Mutating a nanobody against an organic solvent tolerance-like protein

The starting design is a nanobody (VHH) modelled against a Pectobacteriaceae protein containing an organic solvent tolerance-like N-terminal domain. All structures and outcomes here are computed rather than measured, with each effect drawn from a comparison of predicted interfaces.

Target sequence, possibly a single domain: MKKGLFFLLAFMSMNVSAECWVVNNIKGQAAYNENSYQFKDSRLLEGDIHLTIAEGNISIKQNGTLYGEGMKFIPVSKNAIIGTDRSFGDTMIDSWAITKENKVLFSRINLSKDTPEMNSTTALVGDVIGKC

Starting nanobody: EVQLVESGGGLVQPGGSLRLSCTASGMIEDILLQGWYRQAPGNQRELAATIFSSDKTRYADSVKGRFTISRDKNTVYLQMNSLKPEDTAVYYCHLFLQYGEINFKRYWGQGTQVTVSS

Co-folded model of the target and the binder:
């Protein structure tokens, strides 16, 4: 008979600094110019996101695909980053942070030169489900 | 997973017409806008036309009165009339969802070449 697989170590203590987090369930509110800046429910795409924050190595990946190709991230602290991107006449500012309560915080400001209807502000919260 | 397929490009004489089409895969919900960008050699990609979920439209000044954007279900069209040599470019269809996408995806097609020359 094969052994049952245990989650014996479902959660080790949450000490130790972590430089890579697995996050998901990132949802909240966004306000777009197209909707007269009325806040409406918003979310990131489904799937786990791997957020790495380390000196000289900041990356966000989903299914092995690098987030925000062309976005430049800088660390604000051990657990928080800001990224900027200026492509296609857009200015995008993202921030990511991990809290001690195992939450992920995300915000975005987008200004579109060519399509101001996309001008927006987004605020989302999600869960840290593990380390990577 | 969203995929966009463009068609309808080609070679045309000045003053001629072309109709581009772009079909999105599957059912797409929460679309904020669809549109067409173009990129001539050595230039940045620029907006040509946009249609919003409200059916409002926006055009670059250089194409107003000559280009018409429209949509039918999961397909967006660009009717290009009175074409000029300066309209020569690769035309990319794009799609933007209303929700905050992690990649800030404008979903893009692979591009279709439009060449206007005698």
């Amino acid at each position: 008979m094969k052994k049952g697989l245990f989650f014996l170590l479902a959660f080790m203590s949450m000490n130790v600094s972590a430089e890579c987090w697995v996050v998901n369930n990132i949802k909240g509110q966004a306000a777009y110019n197209e909707n007269s800046y009325q806040f409406k429910d918003s979310r990131l795409l489904e799937g786990d996101i791997h957020l790495t924050i380390a000196e000289g190595n900041i990356s966000i990946k989903q299914n092995g695909t690098l987030y925000g190709e062309g976005m430049k991230f800088i660390p604000v602290s051990k657990n928080a980053i800001i990224g900027t991107d200026r492509s296609f006449g857009d200015t995008m500012i993202d921030s990511w942070a991990i809290t001690k309560e195992n939450k992920v915080l995300f915000s975005r400001i987008n200004l579109s030169k060519d399509t101001p209807e996309m001008n927006s502000t987004t605020a989302l919260v999600g869960d840290v489900i593990g380390k990577c | 997973e969203v995929q966009l397929v463009e068609s309808g490009g080609g070679l045309v004489q000045p003053g001629g017409s072309l109709r581009l089409s772009c079909t999105a895969s599957g059912m797409i919900e929460d679309i904020l806008l669809q549109g067409w960008y173009r990129q001539a050699p050595g230039n940045q990609r620029e907006l040509a036309a946009t249609i919003f979920s409200s059916d409002k439209t926006r055009y670059a000044d250089s194409v107003k009165g000559r280009f018409t954007i429209s949509r039918d279900k999961n397909t967006v069209y660009l009717q290009m009339n009175s074409l000029k040599p300066e309209d020569t470019a690769v035309y990319y269809c794009h799609l933007f969802l209303q929700y905050g996408e992690i990649n800030f995806k404008r979903y893009w097609g692979q591009g279709t070449q439009v060449t206007v020359s005698s």

Numbering runs sequentially along each chain, not by an antibody scheme. The binder's CDR3 lies across the target's strands and nearby loops, while CDR2 faces the acidic Glu34 and Glu117, and CDR1 leans on Met118. Each variant is made from the incumbent, the best design so far, and compared with it.

1. What happens when Ser53 goes to Arg in CDR2, with Gly100 to Asp and Phe104 to Leu in CDR3? Ser53 grazes the target's Glu34, Gly100 skims the region around its Arg43, and Phe104 rests on its Met92 and Arg108. The variant is a better predicted binder and becomes the incumbent. In a shifted pose, Arg53 forms a salt bridge with Glu34, Asp100 meets the target's Leu45 and hydrogen-bonds to its Gln62, and Leu104 makes only light contact. The new polar pairings may explain the gain, but no mutation is isolated.

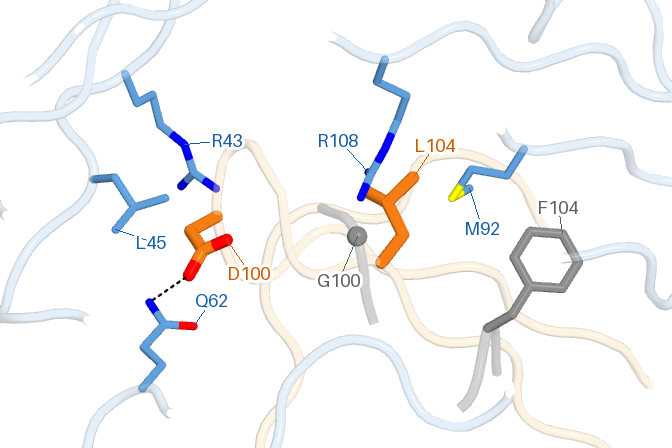
Gly100 to Asp and Phe104 to Leu near the target's Leu45, Gln62, Met92 and Arg108, with the old binder laid onto the new pose, old side chains gray, new ones orange and target residues blue. Dashes in these pictures mark polar contacts in a single prediction; some don't hold up in repeat predictions, and the text doesn't count them.

2. How does Leu104 to Ser fare alongside Arg106 to Lys? In CDR3, Leu104 brushes the target's Met92 and Arg108, and Arg106 forms a salt bridge with its Asp90. Predicted binding is weaker, so the incumbent stays. Neither replacement holds a contact. Lysine keeps the charge but may lack the reach and geometry of arginine, although losing the leucine could also matter.

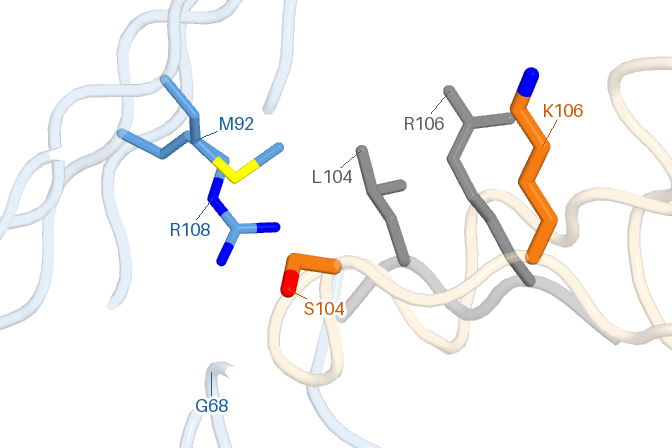
Arg106 to Lys and Leu104 to Ser with the target's Gly68, Met92 and Arg108, the old binder laid onto the new pose.

3. What about Tyr99 to Gln with Asp100 to Asn? Tyr99 makes a backbone hydrogen bond with the target's Arg43, and Asp100 touches its Leu45 and Gln62. The pair is predicted to be helpful and is carried forward. Gln99 has no lasting contact, while Asn100 stays against Leu45. The binder's Glu101 and Lys105 gain salt bridges to the target's Arg43 and Glu69, respectively. Removing a charge beside a hydrophobic residue may help the loop settle.

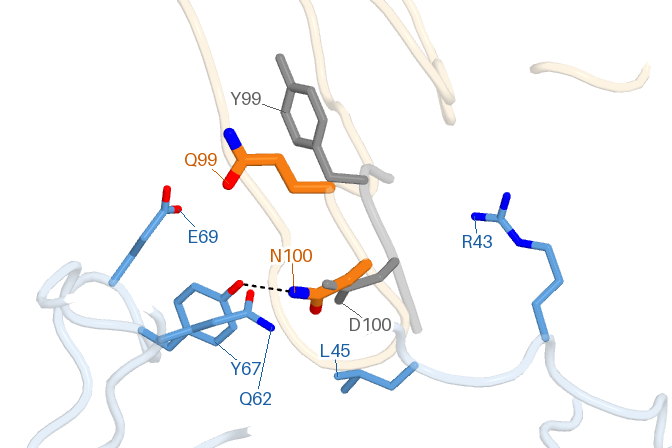
Asp100 to Asn and Tyr99 to Gln with the target's Arg43, Leu45 and Gln62.

4. What follows from Thr50 to Ser, Asn100 to Asp and Asn103 to Leu? These binder residues lie against the target's Thr115, Leu45 and Tyr67, respectively. The variant is a much poorer predicted binder and is dropped. The pose moves, Ser50 only grazes Thr115, and Asp100 loses contact, though Leu103 touches the target's Leu44 and Tyr67. Added hydrophobic contact is evidently no guarantee, and the blame cannot be divided.

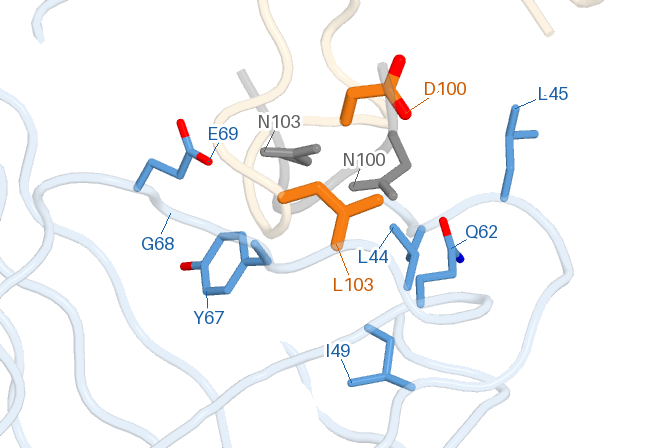
Asn103 to Leu and Asn100 to Asp with the target's Leu44, Leu45, Gln62 and Tyr67.

5. What does Leu32 to Val do? This CDR1 leucine sits against the target's Met118. Predicted binding is stronger, and Val32 joins the incumbent. Valine keeps that contact, while the binder's Lys56 gains a salt bridge to the target's Glu117 and its Phe96 meets the target's Thr115. Some other contacts lapse, but the shorter side chain may let the binder seat better around the helix carrying Met118.

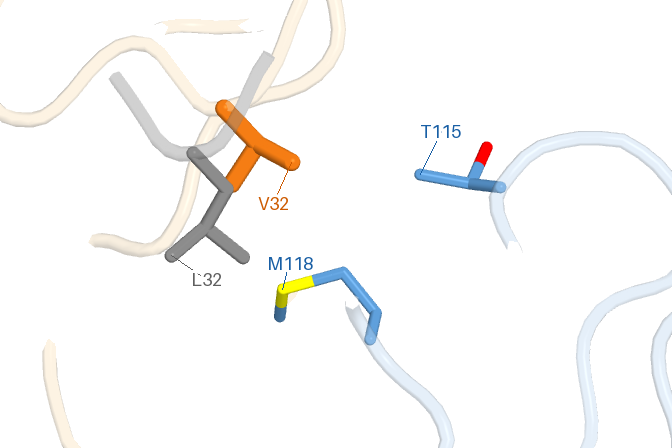
Leu32 to Val beside the target's Thr115 and Met118.

6. Does Gln99 to Tyr, restoring the starting residue, matter? The CDR3 glutamine has no consistent contact with the target. The mutation is predicted to be helpful and is kept. Tyr99 has none either, so its own contacts do not explain the gain. It may shape the loop, since the binder's Ile102 trades the target's Tyr67 for Leu124, and its Asn103 reaches the target's Leu66. This hints that Asn100 was the useful half of variant 3, though the background has changed.

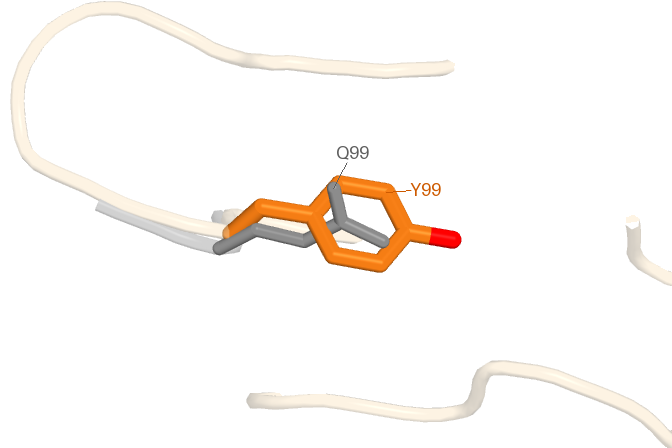
Gln99 to Tyr, with no target residue close enough to be drawn.

7. What comes of Arg58 to Val with Gln98 to Phe? Arg58 in CDR2 lies on the target's Pro116 and pairs with its Glu117, while Gln98 in CDR3 hydrogen-bonds to its Tyr32 and Arg43. Predicted binding is far weaker, and the incumbent stands. No reliable pose emerges, so new contacts cannot be read. Neither hydrophobic side chain can make its predecessor's polar bonds, and either loss could be responsible.

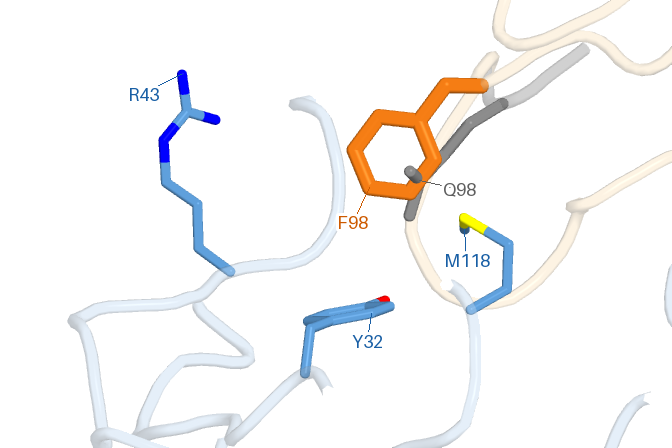
Gln98 to Phe with the target's Tyr32, Arg43 and Met118.

8. What is the effect of Ile102 to Pro? This CDR3 isoleucine nestles among the target's Leu45, Trp96, Phe106 and Leu124, with a backbone hydrogen bond to its Arg108. The mutation is predicted to be very harmful and is discarded. The binder can no longer be placed with confidence. Proline probably fills this hydrophobic pocket poorly, and its ring restricts the backbone.

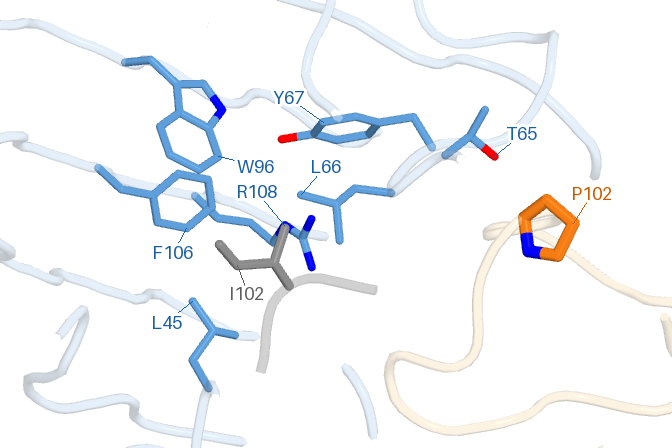
Ile102 to Pro near the target's Leu45, Trp96, Phe106 and Arg108, the variant laid onto the earlier pose.

9. And Lys56 to Tyr together with Ile102 to Lys? Lys56 in CDR2 pairs with the target's Glu117, and Ile102 occupies the pocket just described. This is a far poorer predicted binder, leaving the incumbent in place. Again the pose is uncertain. A charge in a hydrophobic pocket is a plausible cause, but removing the salt bridge may contribute.

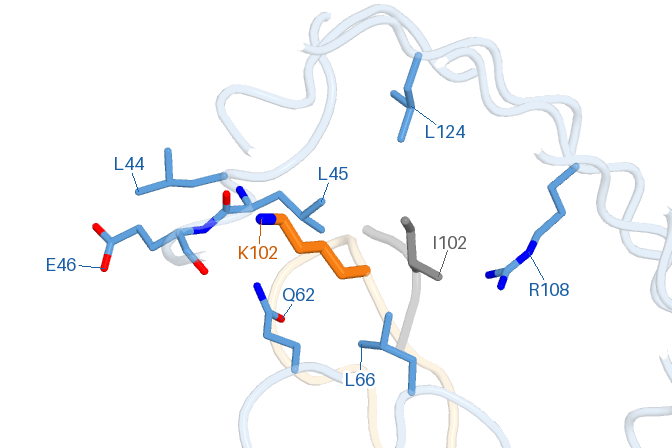
Ile102 to Lys near the target's Leu44, Leu45 and Leu124, the variant laid onto the earlier pose.

10. How do Val32 to Asp, Lys56 to Arg and Lys105 to Arg work together? Val32 touches the target's Met118, Lys56 pairs with its Glu117, and Lys105 lies along its Tyr67 while hydrogen-bonding to the Thr65 backbone. Predicted binding is much weaker, and none is kept. The pose shifts, Asp32 loses contact, and Arg105 only skims the target's Thr65 and Leu66. Arg56 preserves its salt bridge, so suspicion falls more on the other mutations, particularly an acid beside methionine.

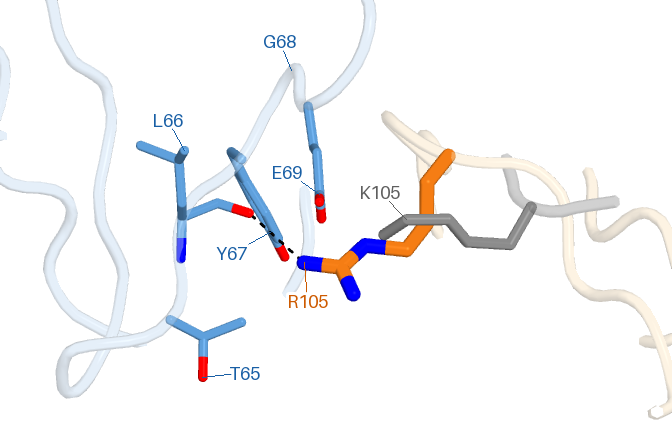
Lys105 to Arg with the target's Thr65, Leu66 and Tyr67.

11. What if Arg53 goes back to Ser? The arginine pairs with the target's Glu34 but also lies near its similarly charged Arg43. The reversal is predicted to be strongly harmful, so Arg53 stays. Ser53 holds no contact, and the binder's Gln98 and Glu101 lose interactions with the target's Tyr32. The salt bridge apparently outweighs any repulsion, supporting a role for Arg53 in variant 1.

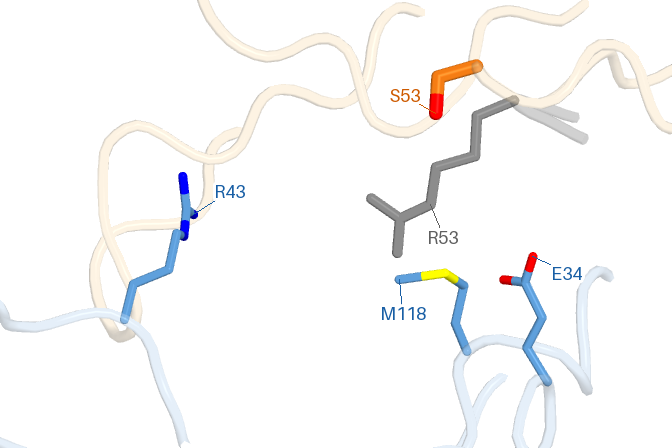
Arg53 to Ser with the target's Glu34, Arg43 and Met118.

12. What results from Arg53 to Trp with Phe96 to Tyr? Arg53 bridges to the target's Glu34, and Phe96 in CDR3 rests on its Thr115. The variant is a much poorer predicted binder and is set aside. Trp53 merely brushes Glu34, and Tyr96 has only glancing contact with the target's Met92, Asn110 and Met118. Bulk seems no substitute for charge at position 53, though the tyrosine may share the blame.

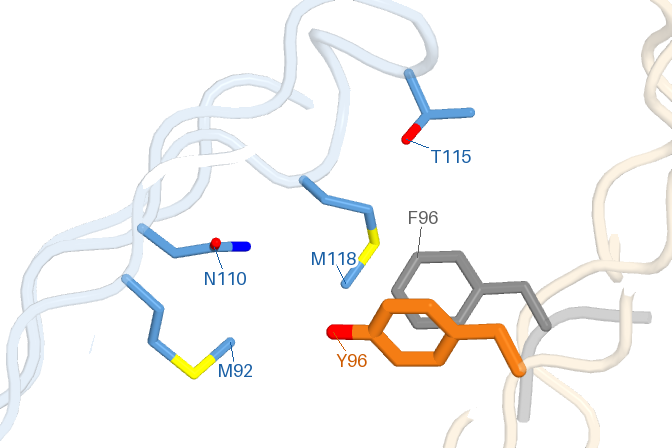
Phe96 to Tyr with the target's Met92, Asn110, Thr115 and Met118.

13. Does Phe52 to Tyr change anything? This CDR2 ring lies over the target's Thr115 and Glu117. The mutation is predicted to be harmless but brings no clear gain, so Phe52 remains. Tyr52 keeps those contacts and adds a hydrogen bond to the target's Glu34, while the binder's Gln98 loses its bond to the target's Tyr32. These effects may cancel.

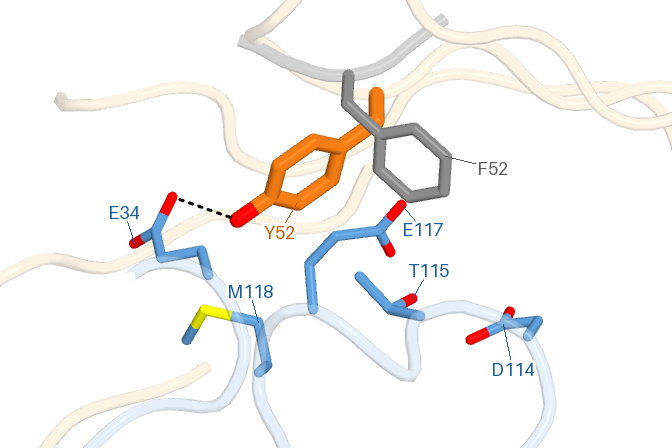
Phe52 to Tyr with the target's Glu34, Thr115 and Glu117.

14. How does Glu101 to Tyr turn out? This CDR3 glutamate fits among the target's Tyr32, Ser42, Arg43, Thr122 and Leu124, hydrogen-bonding to Tyr32 and the Arg43 backbone. Predicted binding is far weaker, and the glutamate is retained. Tyr101 only grazes the target's Leu44 and Leu45, and the binder's Arg53 loses its salt bridge. The ring probably cannot fit where the carboxylate accepts hydrogen bonds.

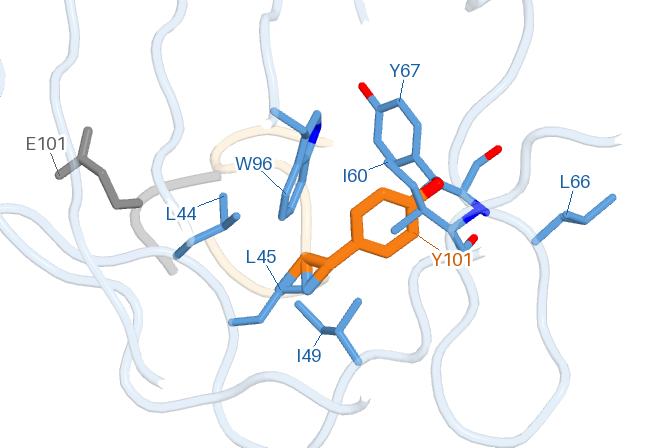
Glu101 to Tyr near the target's Leu44, Leu45 and Tyr67, the old binder laid onto the new pose.

15. What happens with Phe96 to Thr? The binder's phenylalanine sits against the target's Thr115. The mutation is predicted to be very harmful and is not adopted. Thr96 loses contact, and the binder's Asn100, Glu101 and Ile102 each give up an interaction. The ring may brace the base of CDR3. Variant 12 leaves open whether tyrosine alone could do so.

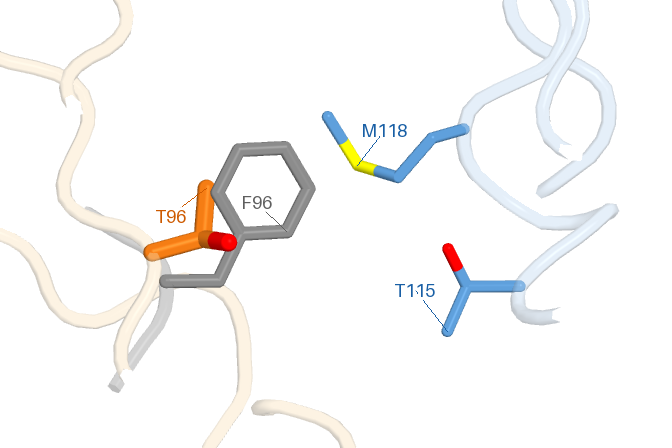
Phe96 to Thr beside the target's Thr115 and Met118.

The overall best is variant 6, which carries Val32, Arg53, Asn100 and Leu104. It is a far better predicted binder than the start, and its interface is modelled with confidence.

Final nanobody: EVQLVESGGGLVQPGGSLRLSCTASGMIEDIVLQGWYRQAPGNQRELAATIFRSDKTRYADSVKGRFTISRDKNTVYLQMNSLKPEDTAVYYCHLFLQYNEINLKRYWGQGTQVTVSS

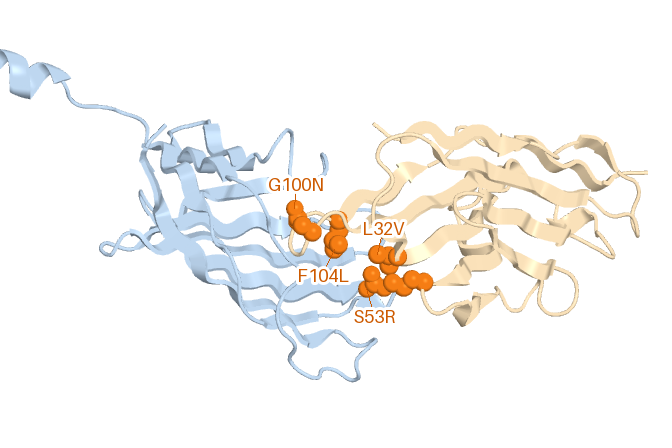
The final complex, with the target pale blue, the binder pale orange and side chains that differ from the start as orange spheres.

The predictions favor a CDR3 that places hydrophobic Ile102 among the target's Leu45, Trp96, Phe106 and Leu124, and sets Glu101 to hydrogen-bond with the target's Tyr32 and Arg43 backbone. They also favor the binder's Phe96 against the target's Thr115, compact Val32 against its Met118, and positively charged Arg53 facing its Glu34. Tyrosine beats glutamine at binder position 99, apparently indirectly, and either phenylalanine or tyrosine serves at 52.

Evidence from combined mutations is less certain, but supports keeping the binder's Lys56 and Arg58 by the target's Glu117, Arg106 by its Asp90, polar Gln98 by its Tyr32 and Arg43, and neutral Asn100 by its Leu45. On the binder, the predictions argue against proline at 102, tyrosine at 101, threonine at 96 and serine at 53, and more tentatively against charged side chains at 32 and 102.